# Editing an antibody against a bacterial MmcQ-like protein

A tyrosine on a helix rich in acidic residues marks the site where this antibody Fv meets its target, a bacterial MmcQ-like protein.

Target sequence: MTKKKTLEHWREVCSAKPGSEEQTPFGPETLVYKVGGKMFALLGITPPLSMNLKCDPQEALIIRESFSDVTPGYHMNKKHWNTINLESDLDPELIYGWIEDSYDLVVKGLPKSTRQALERGENTED

Starting antibody: VH: EVQLVQSGAEVKKPGESLKISCKGSGYFSPSSSFGWVRQMPGKGLEWMGIIYLSDGDTRYSPSFQGQVTISADKSITTAYLQWSSLKASDTAMYYCARGVSGYGFHYWGQGTLVTVSS VL: DIVMTQTPLSSPVTLGQPASISCRSSQSLKYKGGLQYLSWLQQRPGQPPRLLIYDASYQASGVPDRFSGSGAGTDFTLKISRVEAEDVGVYYCMQTLQYPFTFGGGTKVEIK

Predicted starting complex, target first:
Amino acid sequence: MTKKKTLEHWREVCSAKPGSEEQTPFGPETLVYKVGGKMFALLGITPPLSMNLKCDPQEALIIRESFSDVTPGYHMNKKHWNTINLESDLDPELIYGWIEDSYDLVVKGLPKSTRQALERGENTED
Amino acid sequence: EVQLVQSGAEVKKPGESLKISCKGSGYFSPSSSFGWVRQMPGKGLEWMGIIYLSDGDTRYSPSFQGQVTISADKSITTAYLQWSSLKASDTAMYYCARGVSGYGFHYWGQGTLVTVSS
Amino acid sequence: DIVMTQTPLSSPVTLGQPASISCRSSQSLKYKGGLQYLSWLQQRPGQPPRLLIYDASYQASGVPDRFSGSGAGTDFTLKISRVEAEDVGVYYCMQTLQYPFTFGGGTKVEIK
Repeated sequence: MTKKKTLEHWREVCSAKPGSEEQTPFGPETLVYKVGGKMFALLGITPPLSMNLKCDPQEALIIRESFSDVTPGYHMNKKHWNTINLESDLDPELIYGWIEDSYDLVVKGLPKSTRQALERGENTED
Repeated sequence: EVQLVQSGAEVKKPGESLKISCKGSGYFSPSSSFGWVRQMPGKGLEWMGIIYLSDGDTRYSPSFQGQVTISADKSITTAYLQWSSLKASDTAMYYCARGVSGYGFHYWGQGTLVTVSS
Repeated sequence: DIVMTQTPLSSPVTLGQPASISCRSSQSLKYKGGLQYLSWLQQRPGQPPRLLIYDASYQASGVPDRFSGSGAGTDFTLKISRVEAEDVGVYYCMQTLQYPFTFGGGTKVEIK
């Protein structure tokens, strides 16, 4: 899969999450995906292609030990964020799971009214 | 690497109970799920249901609701399919599969043949 | 329930020639962000199902390049550009957009 096709795919996946909004608050080279005003994914579009995802701290340690292509979050809280090398041979199913996990963690921390709006299929804001 | 290893073939009589297993090895994320699929002799694939490993949330196909129980043991990364009273029509191959949400089932077990006959 | 309809039921193919399998869903499988909740599975004789294609057109890990998926919405196609002896088996489409997940009836590919 080409780098352009790889980037397009992961943009599609992140954009498809309920209530997901794509923004560029750090400039055009980083796509930020938010739900309820909180970041759940950051997609670096300048090679080497990467994605930052939120992760439970204990799970993050397991993942980093198991996969050399996953490292502590670049320019993010290293306890709670991982950086995934999207140019690696990682199974896409792993990356889907990590995106789902990040999204779920962020949603779990949202106010109850915001979580309920997401369950009804409504767009939500900070 | 992720692998799914199912319990061995079973020969049972109608009315007996049965619990078959699917043990996963390798990395499993909180969002991982186990699905169960039936294939009757000479027939196609039928989705029976799914269980999410993190919280045990379970969804059944209407055709299997109340006919089987899907469960999991998170500590050993194992899903189960259980009948309280087998029927001859339960004779089939049963597959487990692992996936994440709607992104497809990327890993499949070898299958468990269940034969129910008098 | 979303009904998945495959054609043909049987596809006898000369070795080295292409094969094409059609799958139609009773509802659109397209979701926001461009995702297509459609997978293709291969089942060789006596073997478990194997994922070939996900998101309508993306090859699963280890799948030969001769397998390609296309289509959107309700109409999907699996193509084998040059059928090999090991491609004999039954091919299923599967939707994972909504519960219950459903399969097509299968298409048997065989060498004639």

That tyrosine, target Y96, shares its helix with E93, E100 and D101. Heavy-chain loops CDR-H1 and CDR-H3 lie against this helix, while the light chain reaches target H9, V13 and A16 on another. Numbering is sequential along each chain.

All structures and outcomes here are computed predictions, not measurements. Each design edits the baseline, meaning the best antibody so far.

## Design 1

Q: What happens to binding when the antibody carries heavy-chain G99E?

A: Binding probably deteriorates, so the baseline stands. This CDR-H3 glycine grazes target E93, while glutamate finds no lasting partner. Another acid near E93 may be unwelcome, even though heavy-chain S29 gains a hydrogen bond to target D101.

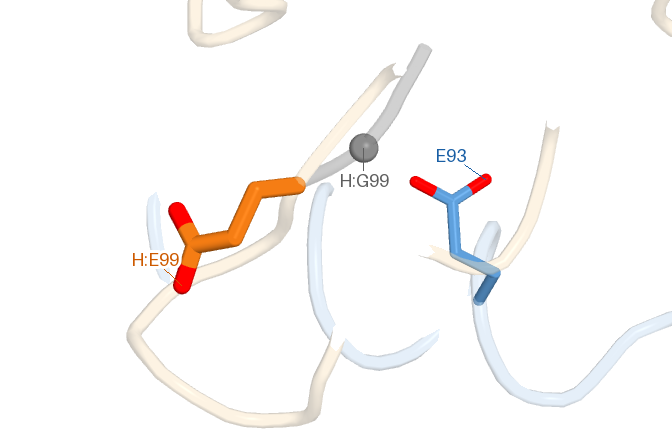
Heavy-chain G99E beside target E93, with the old side chain gray, the new one orange and target residues blue. Throughout, dashed lines are the polar contacts of just the one model drawn; the text follows the consensus of the predictions, so the two can differ.

## Design 2

Q: Does heavy-chain S29K give better affinity than the baseline has?

A: No, predicted affinity is far poorer, and the edit is dropped. The CDR-H1 serine lightly touches target E59, G97 and D101. With lysine, the antibody cannot be placed reliably. Despite the nearby acids, a long side chain may not fit.

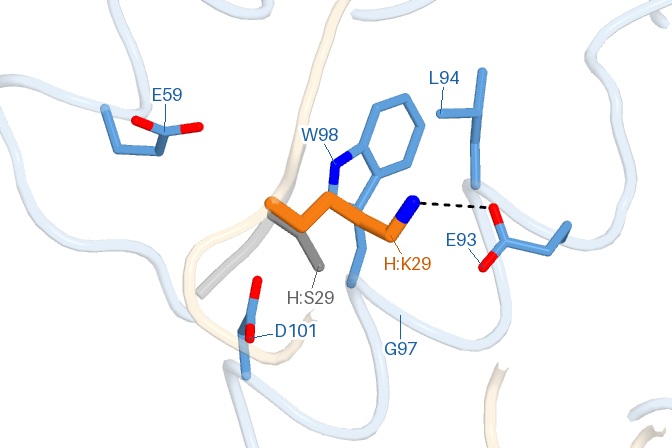
Heavy-chain S29K among target E59, G97, W98 and D101.

## Design 3

Q: How would you characterise the binding outcome of heavy-chain G102K?

A: Improved binding is predicted, and this becomes the baseline. Glycine has no stable contact here in CDR-H3, whereas lysine forms a salt bridge with target E122, probably helped by its reach. Heavy-chain S101 also settles against target E100, and light-chain Y54 against target K5.

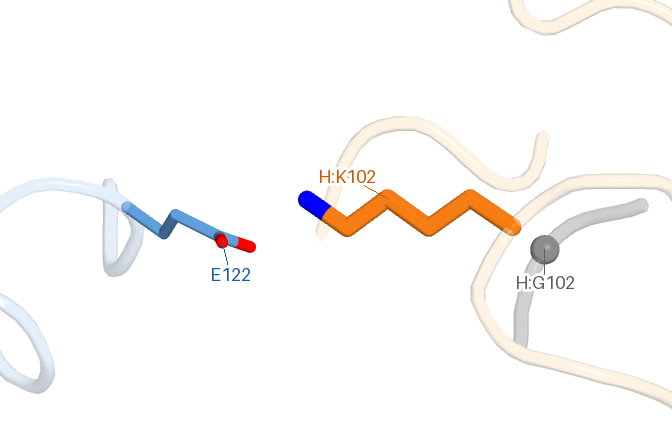
Heavy-chain G102K with target E122.

## Design 4

Q: What happens to binding with heavy-chain H106Y?

A: Binding probably deteriorates, so histidine stays. Both rings rest on target E93 from CDR-H3, and heavy-chain Y103 gains contact with target E100. These contacts do not explain the decline.

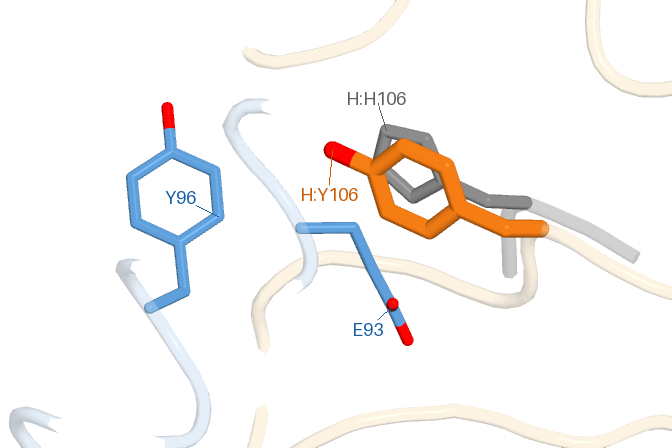
Heavy-chain H106Y beside target E93 and Y96.

## Design 5

Q: Does heavy-chain P30H/V100F with light-chain K32V improve on the baseline's affinity?

A: No, predicted affinity is poorer, and none is kept. Heavy-chain residue 30 trades target D101 for E59. Heavy-chain F100 adds target E100 to valine's contacts with E93, Y96 and G97, while light-chain residue 32 remains peripheral. The antibody shifts, losing the salt bridge from heavy-chain R98 to target E93. That may be the cost, but no single edit can be blamed.

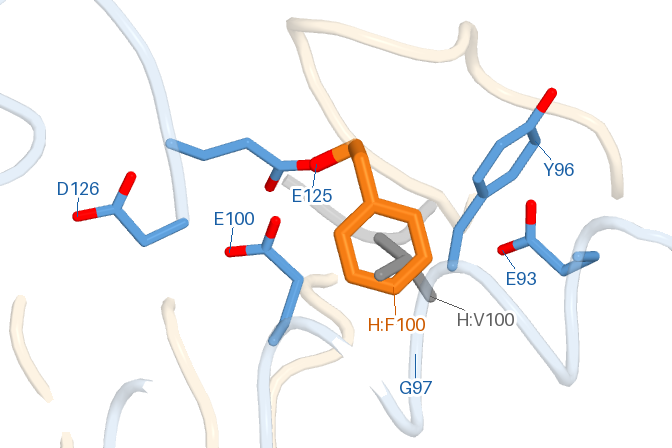
Heavy-chain V100F among target E93, Y96, G97 and E100.

## Design 6

Q: What is the binding outcome of heavy-chain S31R with light-chain G33R/D55G?

A: Greatly impaired binding is predicted, and the baseline stands. Beforehand, heavy-chain S31 hydrogen-bonds to target D101, and light-chain G33 and D55 lie near target E12. The variant has no dependable placement. Its charges look better matched to these acids, so bulk or lost hydrogen bonds may be responsible, though the edits cannot be separated.

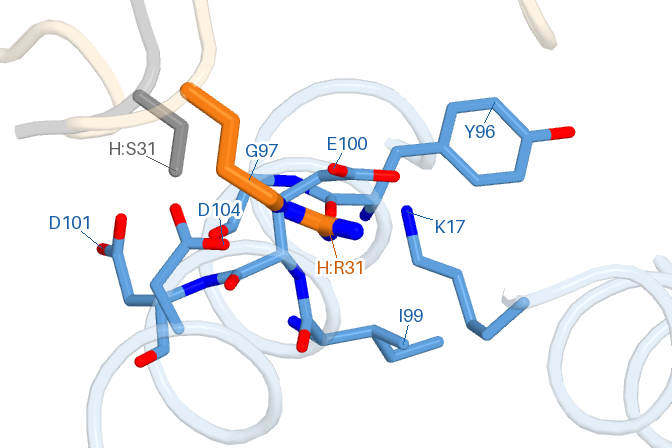
Heavy-chain S31R, laid onto the baseline's pose, near target E100, D101 and D104.

## Design 7

Q: What happens to binding when the antibody carries light-chain G33N?

A: Binding probably stays level, and glycine is retained. Where glycine brushes target E12 from CDR-L1, asparagine also brushes H9, V13 and A16. Such glancing contacts seem to add little, and gains and losses elsewhere may cancel.

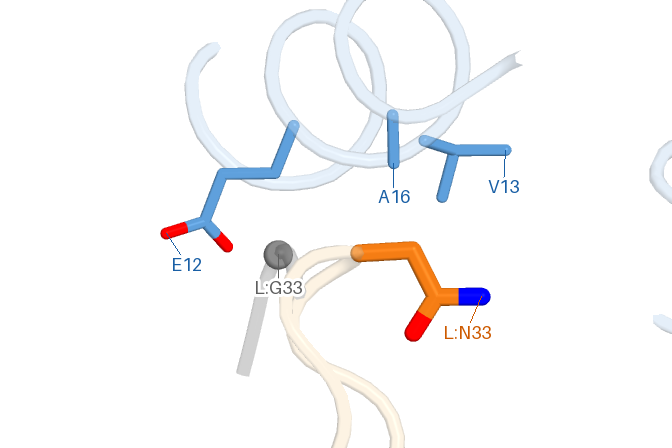
Light-chain G33N near target E12, V13 and A16, with the baseline laid onto the new pose.

## Design 8

Q: Does light-chain L35G give better affinity than the baseline has?

A: No, modelled affinity is far poorer, so leucine stays. This CDR-L1 side chain lies against target E12 and V13, and glycine loses both contacts. Heavy-chain S101 also lets go of target E100. Leucine's nonpolar bulk probably helps seat the antibody.

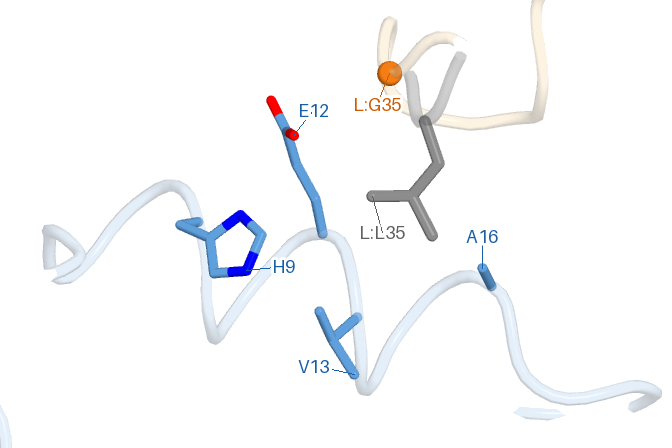
Light-chain L35G facing target H9, E12, V13 and A16.

## Design 9

Q: How would you characterise the binding outcome of light-chain L35E?

A: Severely impaired binding is expected, and the edit is discarded. No reliable complex emerges. Glutamate would put negative charge where leucine meets acidic target E12 and nonpolar V13. Together with the glycine result, this suggests that both size and hydrophobicity matter.

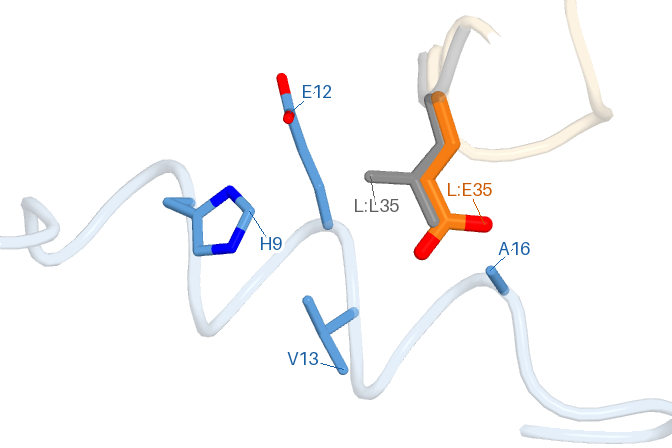
Light-chain L35E, laid onto the baseline's pose, near target E12 and V13.

## Design 10

Q: What happens to binding with heavy-chain Y103S?

A: Binding probably deteriorates sharply, so the baseline stands. The CDR-H3 tyrosine covers target V13 and Y96, and with serine the antibody's position becomes uncertain. Serine is likely too small and polar for this patch.

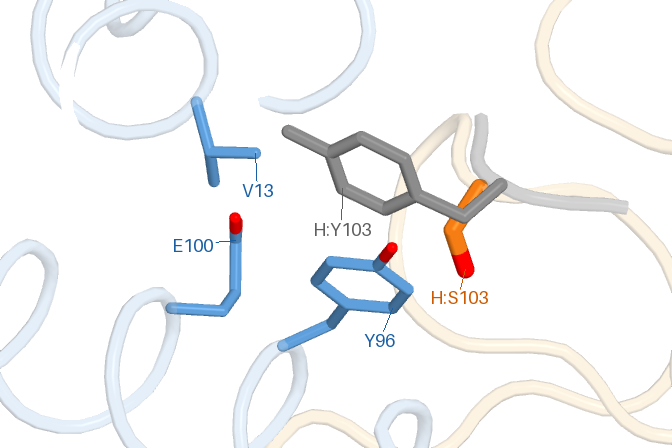
Heavy-chain Y103S with target V13, Y96 and E100.

## Design 11

Q: Does heavy-chain H106F improve on the baseline's affinity?

A: Yes, predicted affinity is better, and the edit is carried forward. Phenylalanine keeps histidine's contact with target E93 and adds Y96. Heavy-chain Y103 takes over from S101 in hydrogen-bonding to target E100, and light-chain Y54 reaches target P92. A nonpolar ring seems to suit this spot, which suggests that tyrosine's hydroxyl is the difficulty in design 4.

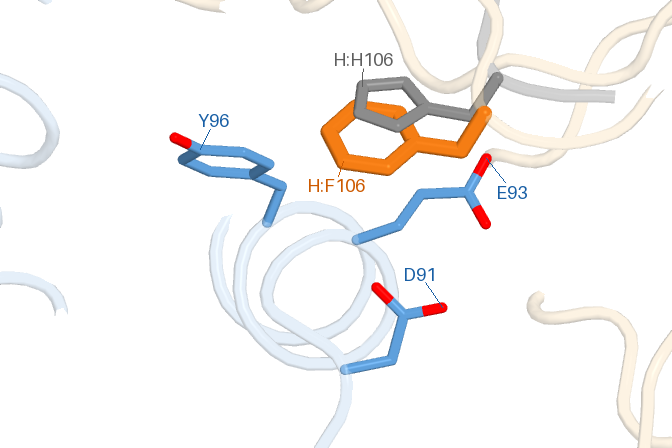
Heavy-chain H106F beside target D91, E93 and Y96.

## Design 12

Q: What is the binding outcome of light-chain Q59H?

A: Essentially unchanged binding is predicted, and glutamine stays. In CDR-L2, glutamine skims target M1, T2 and K3, while histidine skims T2 and K3. Neither appears engaged enough to make a difference.

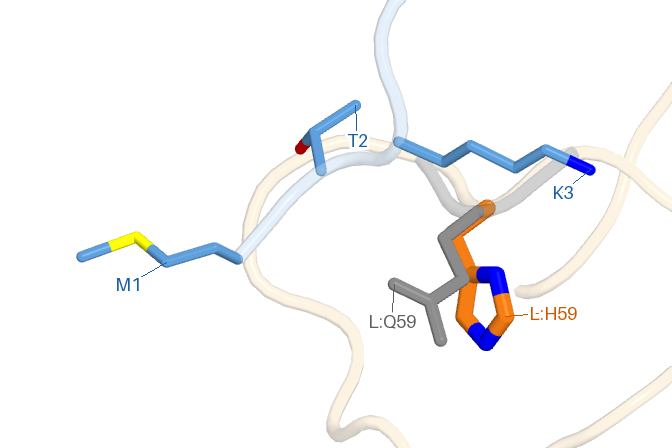
Light-chain Q59H near target M1, T2 and K3.

## Design 13

Q: What happens to binding when the antibody carries heavy-chain F106I?

A: Binding probably deteriorates greatly, so phenylalanine stays. Isoleucine still meets target E93 but misses Y96, and heavy-chain Y103 loses its hydrogen bond to target E100. Hydrophobicity alone seems insufficient without the ring's reach and flat face.

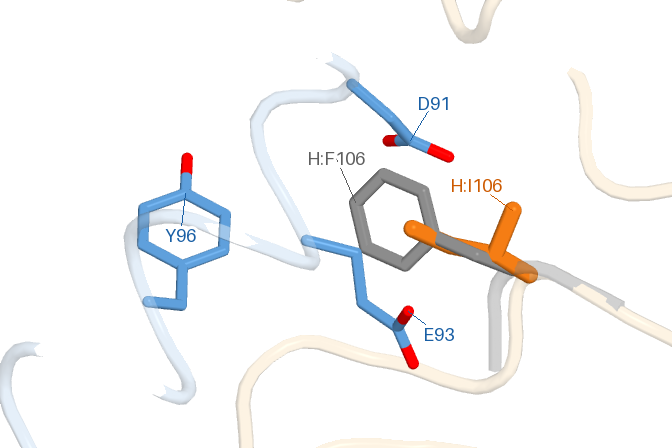
Heavy-chain F106I beside target D91, E93 and Y96.

## Design 14

Q: Does heavy-chain F106N give better affinity than the baseline has?

A: No, computed affinity is far poorer, and the edit is dropped. Asparagine adds a hydrogen bond to target E93 but gives up Y96, while heavy-chain Y103 parts from target E100. The polar contact apparently cannot repay the lost packing.

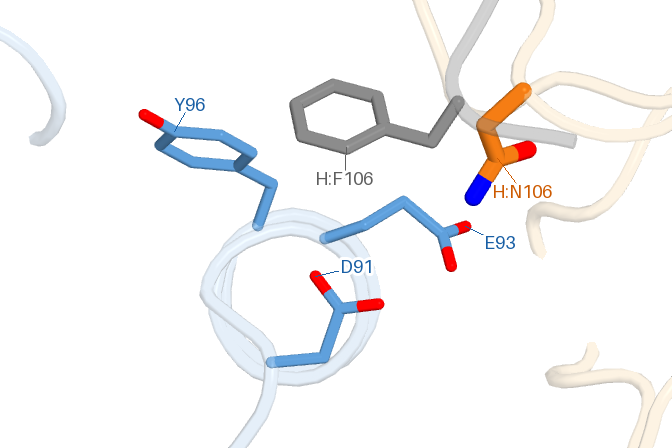
Heavy-chain F106N beside target D91, E93 and Y96.

## Design 15

Q: How would you characterise the binding outcome of heavy-chain P30N/G99K with light-chain Y31F?

A: Greatly impaired binding is predicted, and none is kept. Heavy-chain N30 replaces proline's packing against target D101 with a backbone hydrogen bond. Heavy-chain K99 forms a new salt bridge with target E122, and light-chain residue 31 still meets target A16. However, the antibody moves, separating heavy-chain V100 from target Y96 and heavy-chain Y103 from target E100. These central losses may outweigh the gains, whichever edit causes them.

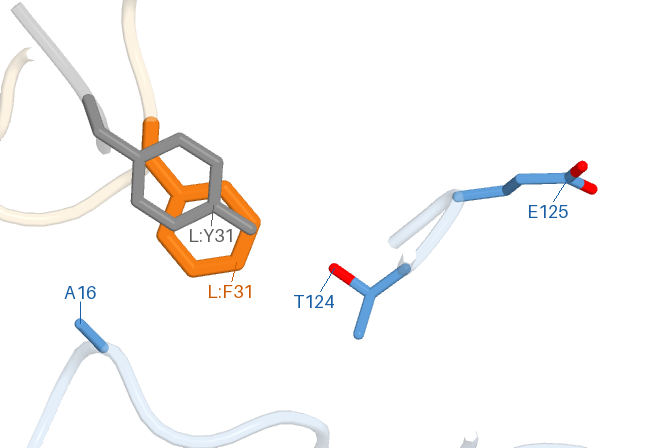
Light-chain Y31F with target A16, T124 and E125.

## Design 16

Q: What happens to binding with heavy-chain P30K/S32I/Y103I?

A: Binding probably improves, and all three edits enter the baseline. Where proline rests on target D101, heavy-chain K30 bonds to it through the backbone and lies against target E59. Heavy-chain residue 32 has no lasting target contact before or after. Heavy-chain I103 keeps target Y96 but gives up V13 and E100.

Elsewhere, heavy-chain S31 gains a hydrogen bond to target D104, light-chain S57 gains one to target K3, and light-chain Y31 meets target E125. The wider footprint may explain the gain, but credit belongs to the combination.

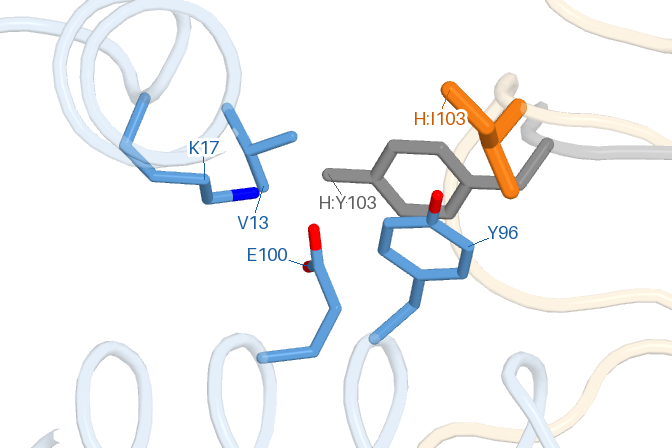
Heavy-chain Y103I among target V13, K17, Y96 and E100.

## Design 17

Q: Does heavy-chain S31K with light-chain Y31W/Y37V improve on the baseline's affinity?

A: No, predicted affinity is far poorer, and the baseline stands. Heavy-chain K31 makes a salt bridge with target D104 but loses serine's hydrogen bonds to D101. Light-chain W31 keeps target A16 and loses E125, while light-chain V37 loses a faint touch on A16. Heavy-chain K30 also releases its partners, and heavy-chain Y27 loses its hydrogen bond to target W98. A loosened CDR-H1 is a plausible cause, though no edit is tested alone.

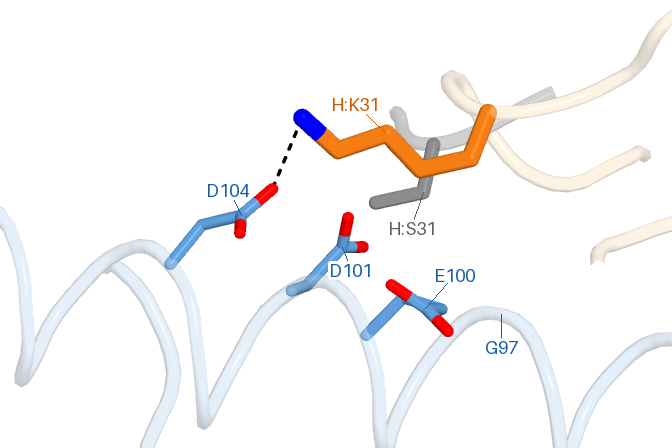
Heavy-chain S31K among target G97, E100, D101 and D104.

## What this target wants from a binder

The best antibody is design 16, carrying heavy-chain P30K/S32I/G102K/Y103I/H106F and the original light chain. It is predicted to bind far better than the start, with a confidently modelled interface.

Final antibody: VH: EVQLVQSGAEVKKPGESLKISCKGSGYFSKSISFGWVRQMPGKGLEWMGIIYLSDGDTRYSPSFQGQVTISADKSITTAYLQWSSLKASDTAMYYCARGVSKIGFFYWGQGTLVTVSS VL: DIVMTQTPLSSPVTLGQPASISCRSSQSLKYKGGLQYLSWLQQRPGQPPRLLIYDASYQASGVPDRFSGSGAGTDFTLKISRVEAEDVGVYYCMQTLQYPFTFGGGTKVEIK

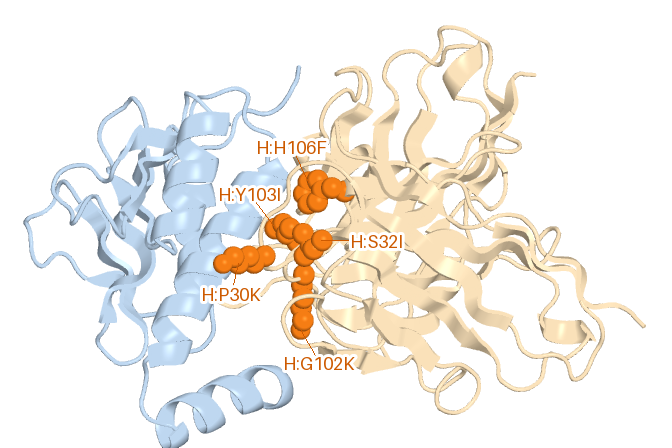
The whole final complex, with the target pale blue, the antibody pale orange and side chains that differ from the start as orange spheres.

The predictions favor nonpolar cover around target Y96 and V13. Heavy-chain position 106 does best with phenylalanine, ahead of histidine, tyrosine, isoleucine and asparagine. Heavy-chain position 103 appears to need hydrophobic bulk: tyrosine serves, as does isoleucine alongside its companion edits, but serine does not. Light-chain position 35 strongly favors leucine over glycine or glutamate.

Beside target D101, the predictions favor small serines at heavy-chain positions 29 and 31, although position 31 is only edited in combinations. Heavy-chain Y27 against target E59 and W98, and heavy-chain R98, V100 and Y107 around target E93, appear in both the starting and final interfaces, but none is tested alone.

Positive charge helps only selectively on this acidic surface. Lysine is favored over glycine at heavy-chain position 102, though its salt bridge with target E122 is absent from the final model. The predictions argue against adding acids beside target E93 or E12, placing long side chains at heavy-chain positions 29 and 31, and accepting a new polar contact at the expense of packing on target Y96 or hydrogen bonds to target D101.